Our target was an addiction module protein from Gammaproteobacteria, or possibly one domain of it. The site was mostly helical, with acidic residues around a loop and a run of hydrophobic side chains along the following helix.

Here is the target sequence: MSAQTLRQQVHHIADELPPEATWDDVLYQVELHASIERGLAQVRAGNTIPAEDVRAQLQAELKATQ

We began with this antibody Fv: VH: QVQLQESGPGLVKPSQTLSLTCSFSGFSLSTSSVAVGWIRQPSGKGLEWLAHIRSSGTARYNPSLKSRLTISKDTSKNQVSLKITSVTAADTAVYFCARIDLEIGALDSWGQGTLVTVSS VL: DIQMTQSTSSLSASVGDRVTITCRASQSVYNEVNWYQQKPGKAVKLLIYWALLLHSGVPSRFSGSGSGTDYTLTISSLQQEDFATYFCQQFSIFGQTFGQGTKLEIK

Backbone model:
Amino acid sequence: MSAQTLRQQVHHIADELPPEATWDDVLYQVELHASIERGLAQVRAGNTIPAEDVRAQLQAELKATQ
Amino acid sequence: QVQLQESGPGLVKPSQTLSLTCSFSGFSLSTSSVAVGWIRQPSGKGLEWLAHIRSSGTARYNPSLKSRLTISKDTSKNQVSLKITSVTAADTAVYFCARIDLEIGALDSWGQGTLVTVSS
Amino acid sequence: DIQMTQSTSSLSASVGDRVTITCRASQSVYNEVNWYQQKPGKAVKLLIYWALLLHSGVPSRFSGSGSGTDYTLTISSLQQEDFATYFCQQFSIFGQTFGQGTKLEIK
Repeated sequence: MSAQTLRQQVHHIADELPPEATWDDVLYQVELHASIERGLAQVRAGNTIPAEDVRAQLQAELKATQ
Repeated sequence: QVQLQESGPGLVKPSQTLSLTCSFSGFSLSTSSVAVGWIRQPSGKGLEWLAHIRSSGTARYNPSLKSRLTISKDTSKNQVSLKITSVTAADTAVYFCARIDLEIGALDSWGQGTLVTVSS
Repeated sequence: DIQMTQSTSSLSASVGDRVTITCRASQSVYNEVNWYQQKPGKAVKLLIYWALLLHSGVPSRFSGSGSGTDYTLTISSLQQEDFATYFCQQFSIFGQTFGQGTKLEIK
């Protein structure tokens, strides 16, 4: 997994921001990155999860934070 | 089941405005979990993203084309429209609309595309 | 803006082969990469999202890998129905960029 430090990922999100970006846009990108990284960490730790189950877990995590 | 269908004029003369409509079913643009985007493909070439619009009405555009593009939605009709002004032969392409699943950040359902030819 | 480059425009392979298709981003994209399959006369199909995750209904012979600027799509044992054009894409809520595509042809 090539995930860089959290600082690098936050800089990447900031570098993507267009002038008209909003706080809601920033929240979306941060939440997406965080949710996917949690799913990937489970896979790396040897917790084999079918892709469908990973998607369902990500969807549940996103709803819980909104 | 999710379905999207593009409709457009088929043939457009140079300098005119190209108008496209995406009609979809099986989902609604009333929730924050989806968006709809437009992508085009010139014959024998790759895919080029044009624009997308979210349920809030927030639109994002390909920077190289932004001055010529307008995307809009009609949530009650399940439609998203795209206008491209001042067309040239370079705008001849198959135009696709697609649903964006914002929970995964990907275009998970695509229309079959509609050909638009710009010719004198 | 981010550019996605698929340096190989076409590949020839036989049924049963292992095929790898590559995509390079102009900067690190932190797995914001998707893979799509396009066949003539059919709707484009999502295969892989977030560089690694298999979309629902996609056969397990498809897999994604990569990090930083370098991403790959692998087909472990090529089937007749896998002859198609494959596109990578960088996606964010701010914008999207596709690679040029790699056409996979029968050898």

Every structure and effect here was computed, with predictions rather than experiments deciding each outcome. Each step altered the best design so far, which I'll call the template. Numbering is sequential along each chain, not an antibody scheme. Binder residues carry VH or VL, and all others belong to the target.

## Step 1: VL position 31

We first changed VL Asn31 to His, in CDR-L1, where the asparagine only grazed Met1. This was expected to help, and it became the template. The histidine rested against Ile36 and Leu40, probably giving those hydrophobic residues a useful partner. The pose also shifted, with VL Trp50 trading Leu32 and His33 for Ser35.

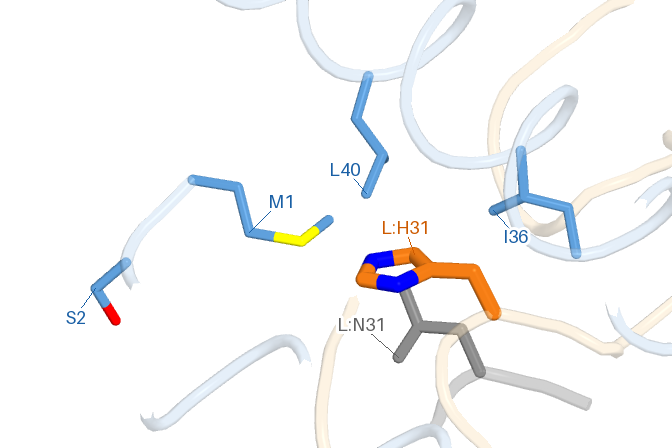
VL Asn31 to His, with the old side chain gray, the new one orange, and target Met1, Ile36 and Leu40 blue. In every panel, a dashed line is a polar contact in that particular model; some don't hold up in repeat predictions, and the text doesn't count them.

## Step 2: VL positions 32 and 53

Next came VL Glu32 to Thr and VL Leu53 to Arg. The glutamate hydrogen-bonded to His12, Gln29 and His33 but lay near Glu16; the leucine, in CDR-L2, brushed Val43. The pair was expected to help, and both were carried forward.

In a shifted pose, threonine lay against His33 and arginine grazed Gly39. VL Gln27 gained a hydrogen bond to His12, VL Tyr30 reached His33, and VL Phe91 met Leu32. Relieving repulsion from Glu16 may have mattered, though neither change was tested alone.

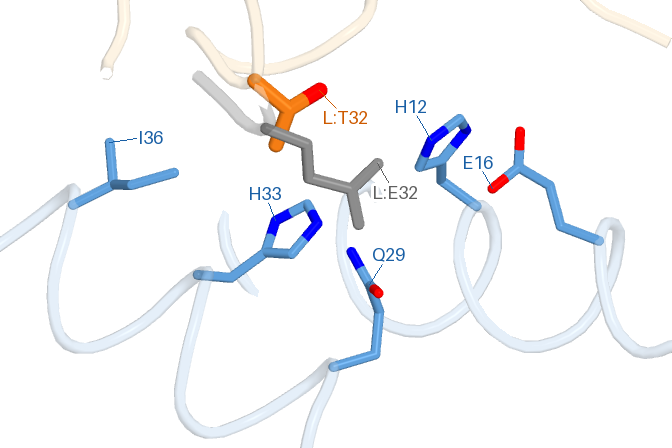
VL Glu32 to Thr, with His12, Glu16, Gln29 and His33.

## Step 3: VH positions 101 and 103

Turning to CDR-H3, we had VH Asp101 to Gly and VH Glu103 to Lys. The aspartate had no stable target contact, and the glutamate just reached Leu32. Together they were expected to hurt. Both positions remained peripheral, while VL Thr32 lost His33, so the cause may have been indirect.

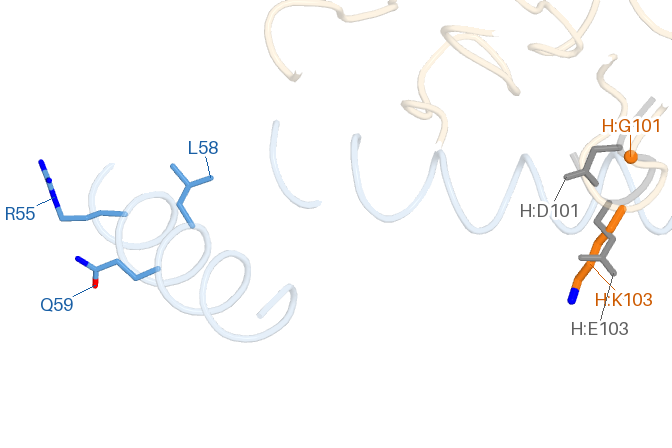
VH Asp101 to Gly and VH Glu103 to Lys, with Arg55, Leu58 and Gln59.

## Step 4: VH position 103 and VL position 30

VH Glu103 to Gln, beside Leu32, accompanied VL Tyr30 to Ser. That tyrosine lay across Gln8, Gln9, His12 and His33. This combination was expected to hurt badly. Glutamine still skimmed Leu32, while serine hydrogen-bonded to Gln4 and kept only Gln9 of the ring's partners. Lost aromatic coverage was a plausible cause.

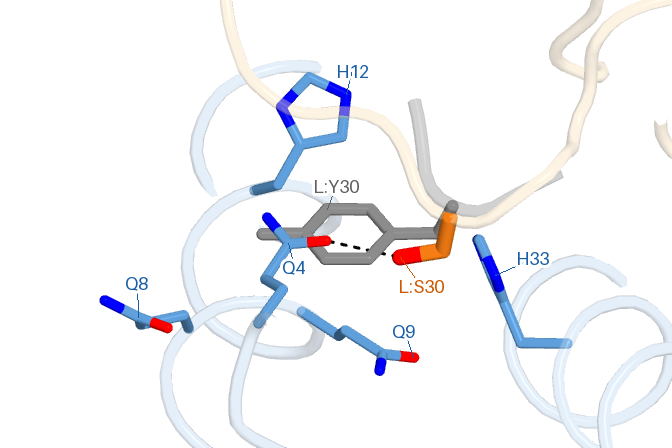
VL Tyr30 to Ser, with Gln4, Gln8, Gln9, His12 and His33.

## Step 5: VL position 94

What about VL Phe94 to Pro? This CDR-L3 ring nestled among Glu16, Leu17, Pro18, Asp25 and Gln29. The change was expected to hurt greatly, and no reliable pose emerged. Presumably proline could not fill the ring's space, and it may also have distorted the loop.

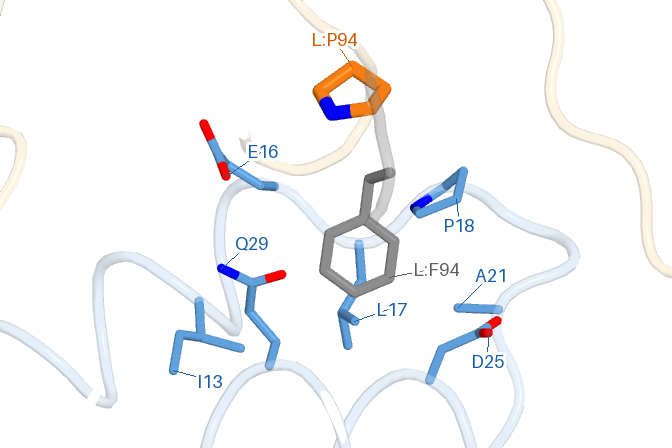
VL Phe94 to Pro, laid onto the template's pose, with Leu17, Pro18 and Asp25.

## Step 6: VH position 103 and VL position 31

We then changed VH Glu103 to Gly and VL His31 to Tyr. The glutamate skimmed Leu32, and the histidine leaned on Leu40. These were expected to hurt. Glycine stayed marginal, and tyrosine covered Ile36 and Leu40. However, VL Tyr30 left Gln8 and His12 for Ile36 and Glu37, perhaps a poor exchange.

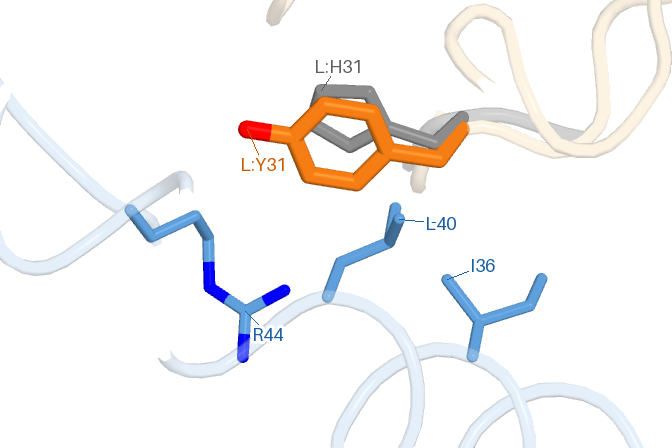
VL His31 to Tyr, the old binder laid onto the new pose, with Ile36, Leu40 and Arg44.

## Step 7: VH positions 60 and 101

VH Arg60 to Gly came with VH Asp101 to Leu. The arginine, in CDR-H2, formed a salt bridge with Asp25; the binder's aspartate lacked a consistent partner. Little difference was expected, so the template stayed. Glycine lost the bridge and leucine grazed Leu58. Either the bridge was worth little or the changes offset each other.

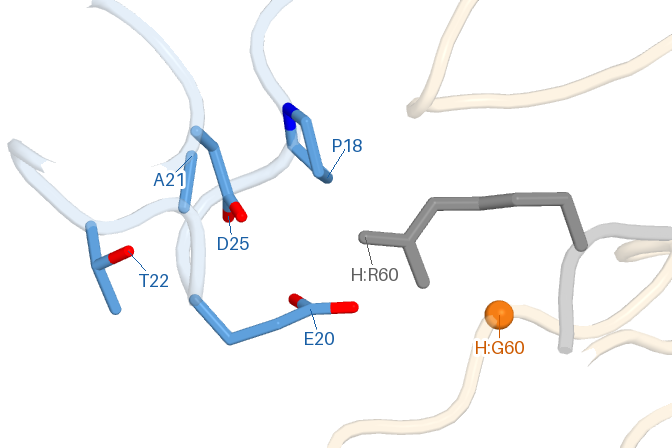
VH Arg60 to Gly, with Glu20, Ala21 and Asp25.

## Step 8: VH position 103 and VL position 31

Now consider VH Glu103 to Arg, at the fringe of Leu32, with VL His31 to Lys, against Leu40. The pair was expected to hurt. Arginine still brushed Leu32 and lysine reached both Ile36 and Leu40, so the contacts offered no explanation. The added positive charge may have been unfavorable.

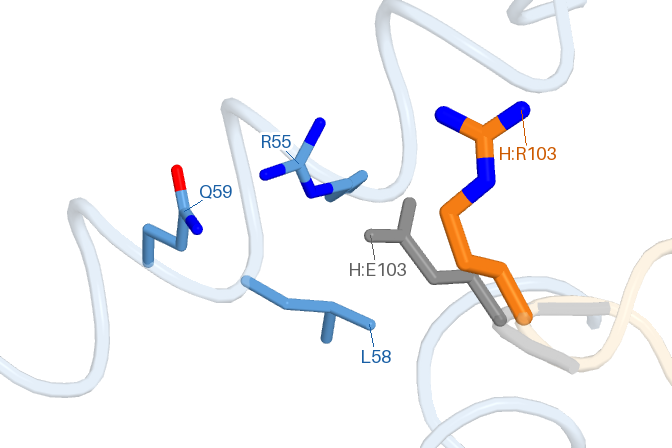
VH Glu103 to Arg, with Arg55, Leu58 and Gln59.

## Step 9: VH position 101

Here VH Asp101 to Gly appeared alone, at a position with no lasting target contact. It was expected to hurt. Glycine found no partner either, but VL Gln27 lost its bond to His12 and VL Thr32 left His33. A more flexible CDR-H3 might have disturbed the neighboring loops.

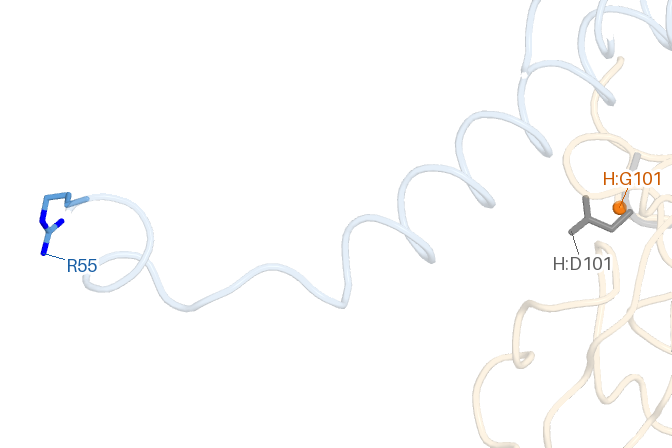
VH Asp101 to Gly, with Arg55.

## Step 10: VH position 101

At the same noncontacting position, we tried VH Asp101 to Lys. This was expected neither to help nor to hurt, and it was not kept. Lysine also stayed off the target, while VL His31 picked up Ile36. Since charge reversal was tolerated, glycine's problem was more likely flexibility than lost charge.

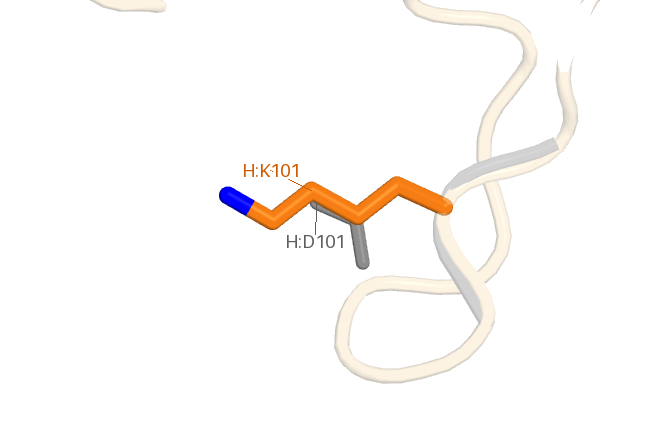
VH Asp101 to Lys, the old binder laid onto the new pose, with no target residue close enough to draw.

## Step 11: VL positions 32 and 53

VL Thr32 to Asn was paired with VL Arg53 to Ile. The threonine sat against His33, and the arginine scarcely reached Gly39. No real change was expected, and the template stood. Asparagine met Ile36, and isoleucine met Leu40 and Ala51. Those gains may have been offset as VL Tyr30 lost His33 and VL Phe91 lost Leu32.

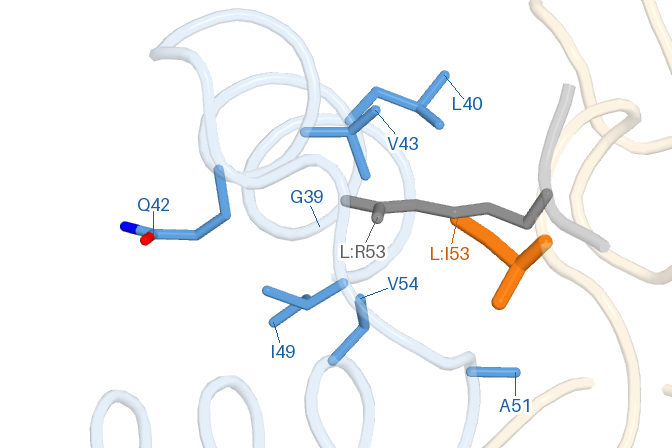
VL Arg53 to Ile, with Gly39, Leu40 and Ala51.

## Step 12: VL positions 28 and 94

Next were VL Ser28 to Gly and VL Phe94 to Tyr. The serine brushed His12, while the phenylalanine occupied the patch around Leu17 and Pro18. The predictions had this hurting severely. Glycine still brushed His12, and tyrosine kept most of the patch, exchanging Glu16 for Ala21. Burying a hydroxyl or loosening CDR-L1 could each have been responsible.

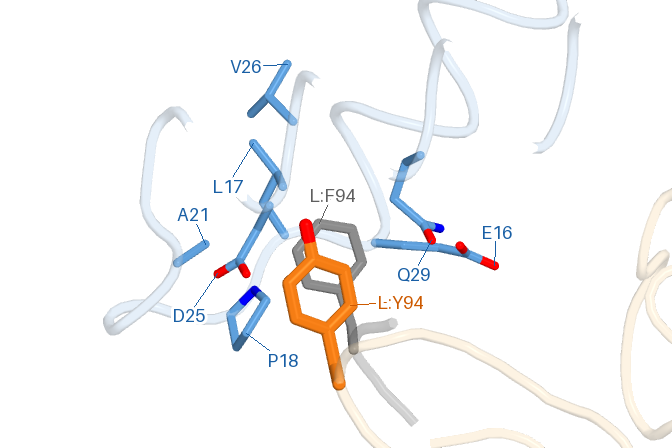
VL Phe94 to Tyr, with Glu16, Leu17, Pro18 and Ala21.

## Step 13: VH position 103 and VL position 32

We combined VH Glu103 to Asp, lightly touching Leu32, with VL Thr32 to Asn, against His33. This was expected to hurt a great deal. Aspartate remained at the edge of Leu32, asparagine only skimmed His33 and Ile36, and both VL Gln27 and VL Tyr30 lost His12. That rearrangement possibly explained the cost.

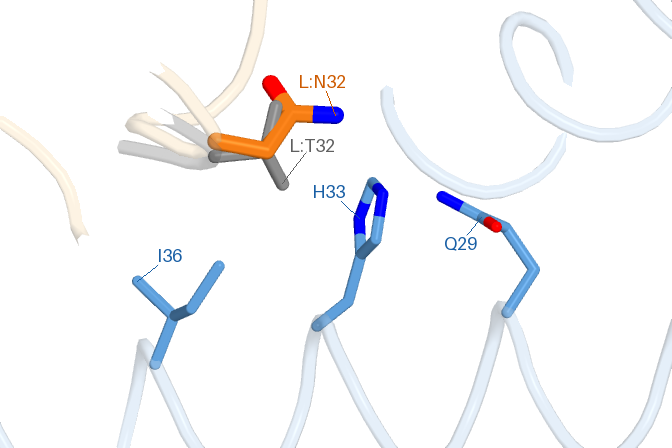
VL Thr32 to Asn, with Gln29, His33 and Ile36.

## Step 14: VL position 30

VL Tyr30 to Gln replaced just the ring spanning Gln8, Gln9, His12 and His33. It was expected to hurt. Glutamine retained Gln9 and His33 and hydrogen-bonded to Gln4, but gave up Gln8 and His12. A flexible polar chain apparently could not substitute for the broad aromatic face.

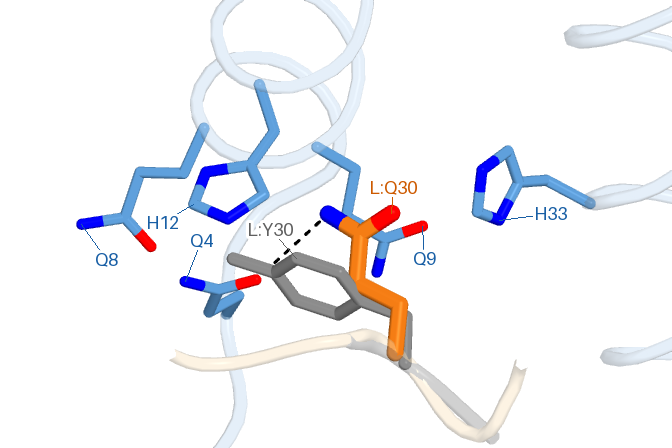
VL Tyr30 to Gln, with Gln4, Gln9, His12 and His33.

## Step 15: VL positions 30 and 53

VL Tyr30 to Ser replaced that same ring, this time alongside VL Arg53 to Val, near Gly39. The two were expected to hurt substantially. Serine held only a hydrogen bond to Gln4, and valine grazed Ala51 and Val54. As in step 4, the missing ring was the likelier cause.

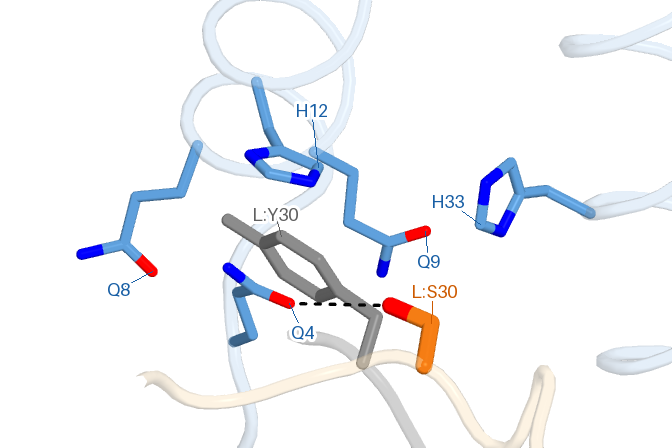
VL Tyr30 to Ser, with Gln4, Gln8 and His12.

## Step 16: VL positions 30 and 93

Then came VL Tyr30 to Asp and VL Ile93 to Lys. The tyrosine covered the His12 patch; the isoleucine pressed against Asp25 and Tyr28, with a backbone hydrogen bond to Gln29. These were expected to hurt sharply. The complex could not be modelled reliably, so I can only suggest that charges suited these packing positions poorly.

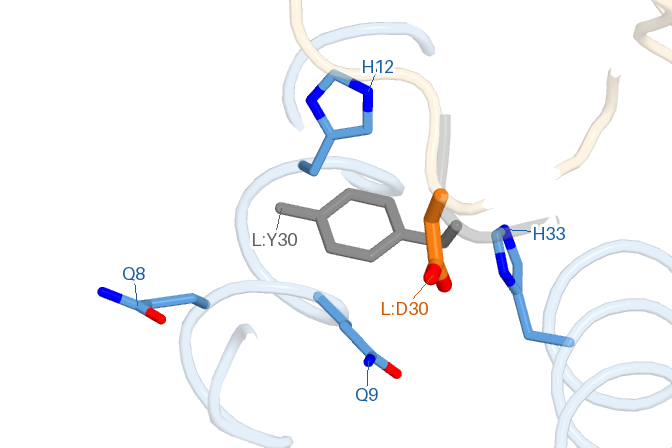
VL Tyr30 to Asp, with Gln8, Gln9, His12 and His33.

## Step 17: VH position 103

VH Glu103 to Ile isolated the residue that just reached Leu32. The change was expected to hurt. Isoleucine made the same glancing contact, while VL Thr32 lost His33. The contacts did not clearly explain the preference for glutamate.

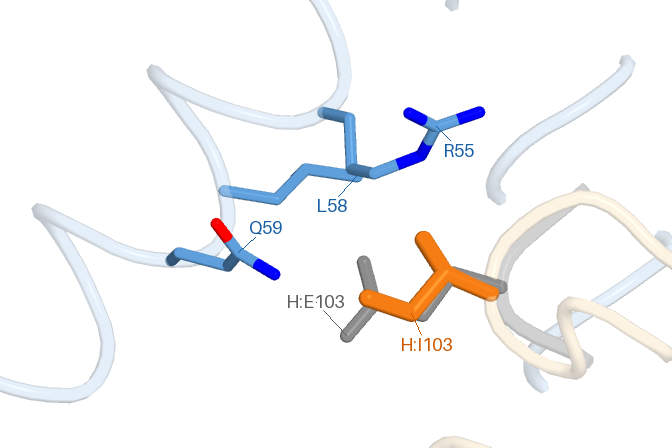
VH Glu103 to Ile, with Arg55, Leu58 and Gln59.

## Step 18: VH position 60 and VL position 33

VH Arg60 to Tyr accompanied VL Val33 to Leu. The arginine bridged to Asp25, and the valine had no regular target partner. This pair was expected to help, and it became the template. Tyrosine both hydrogen-bonded to Asp25 and lay against it, while leucine stayed off the target. VL Ile93 gained packing with Gln29, and VL Phe94 with Ala21. The new ring, a subtle adjustment of the VL loops, or both could have contributed.

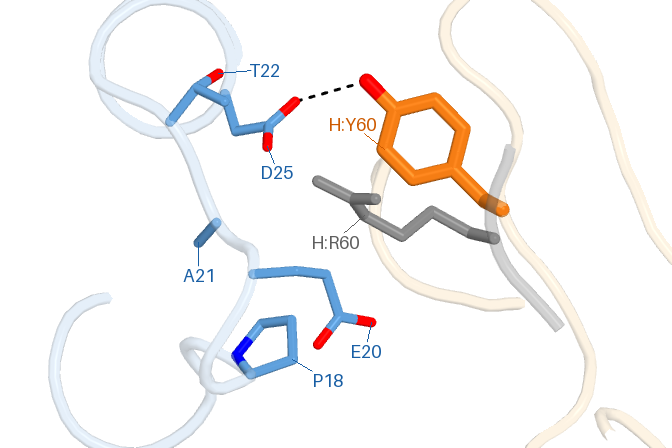
VH Arg60 to Tyr, with Pro18, Ala21 and Asp25.

## The design and its lessons

The best design combined steps 1, 2 and 18: VH: QVQLQESGPGLVKPSQTLSLTCSFSGFSLSTSSVAVGWIRQPSGKGLEWLAHIRSSGTAYYNPSLKSRLTISKDTSKNQVSLKITSVTAADTAVYFCARIDLEIGALDSWGQGTLVTVSS VL: DIQMTQSTSSLSASVGDRVTITCRASQSVYHTLNWYQQKPGKAVKLLIYWALRLHSGVPSRFSGSGSGTDYTLTISSLQQEDFATYFCQQFSIFGQTFGQGTKLEIK

It was predicted to be far better than the start, with moderate confidence in its modelled interface.

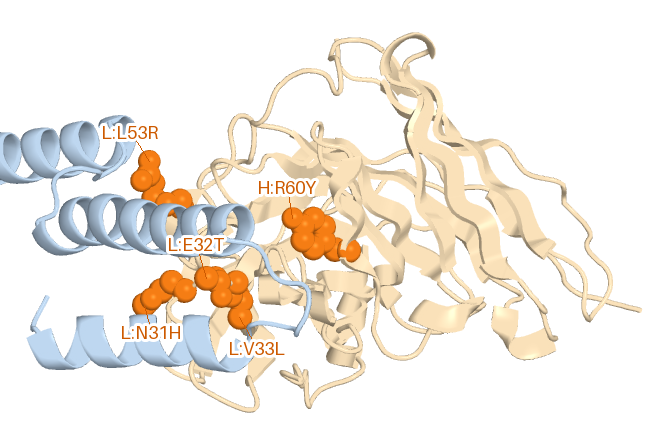
The final complex, target pale blue and binder pale orange, with side chains that differ from the start as orange spheres.

So what did the predictions favor? Above all, they favored aromatic rings: VL Tyr30 across Gln9, His12 and His33, and VL Phe94 against Leu17, Pro18, Ala21 and Asp25. VL His31 added a ring against Leu40. VL Trp50, VL Phe91, VL Ile93 and VH Leu102 supplied hydrophobic packing along the helix, though none was tested alone. Within paired changes, the predictions also preferred a small neutral residue at VL position 32 and a tyrosine at VH position 60, facing Asp25.

They argued against smaller polar residues at VL position 30, proline at VL position 94, glycine at VH position 101, and possibly an acid near Glu16. They also favored keeping VH Glu103: despite its slight contact, every design that replaced it was expected to bind less well.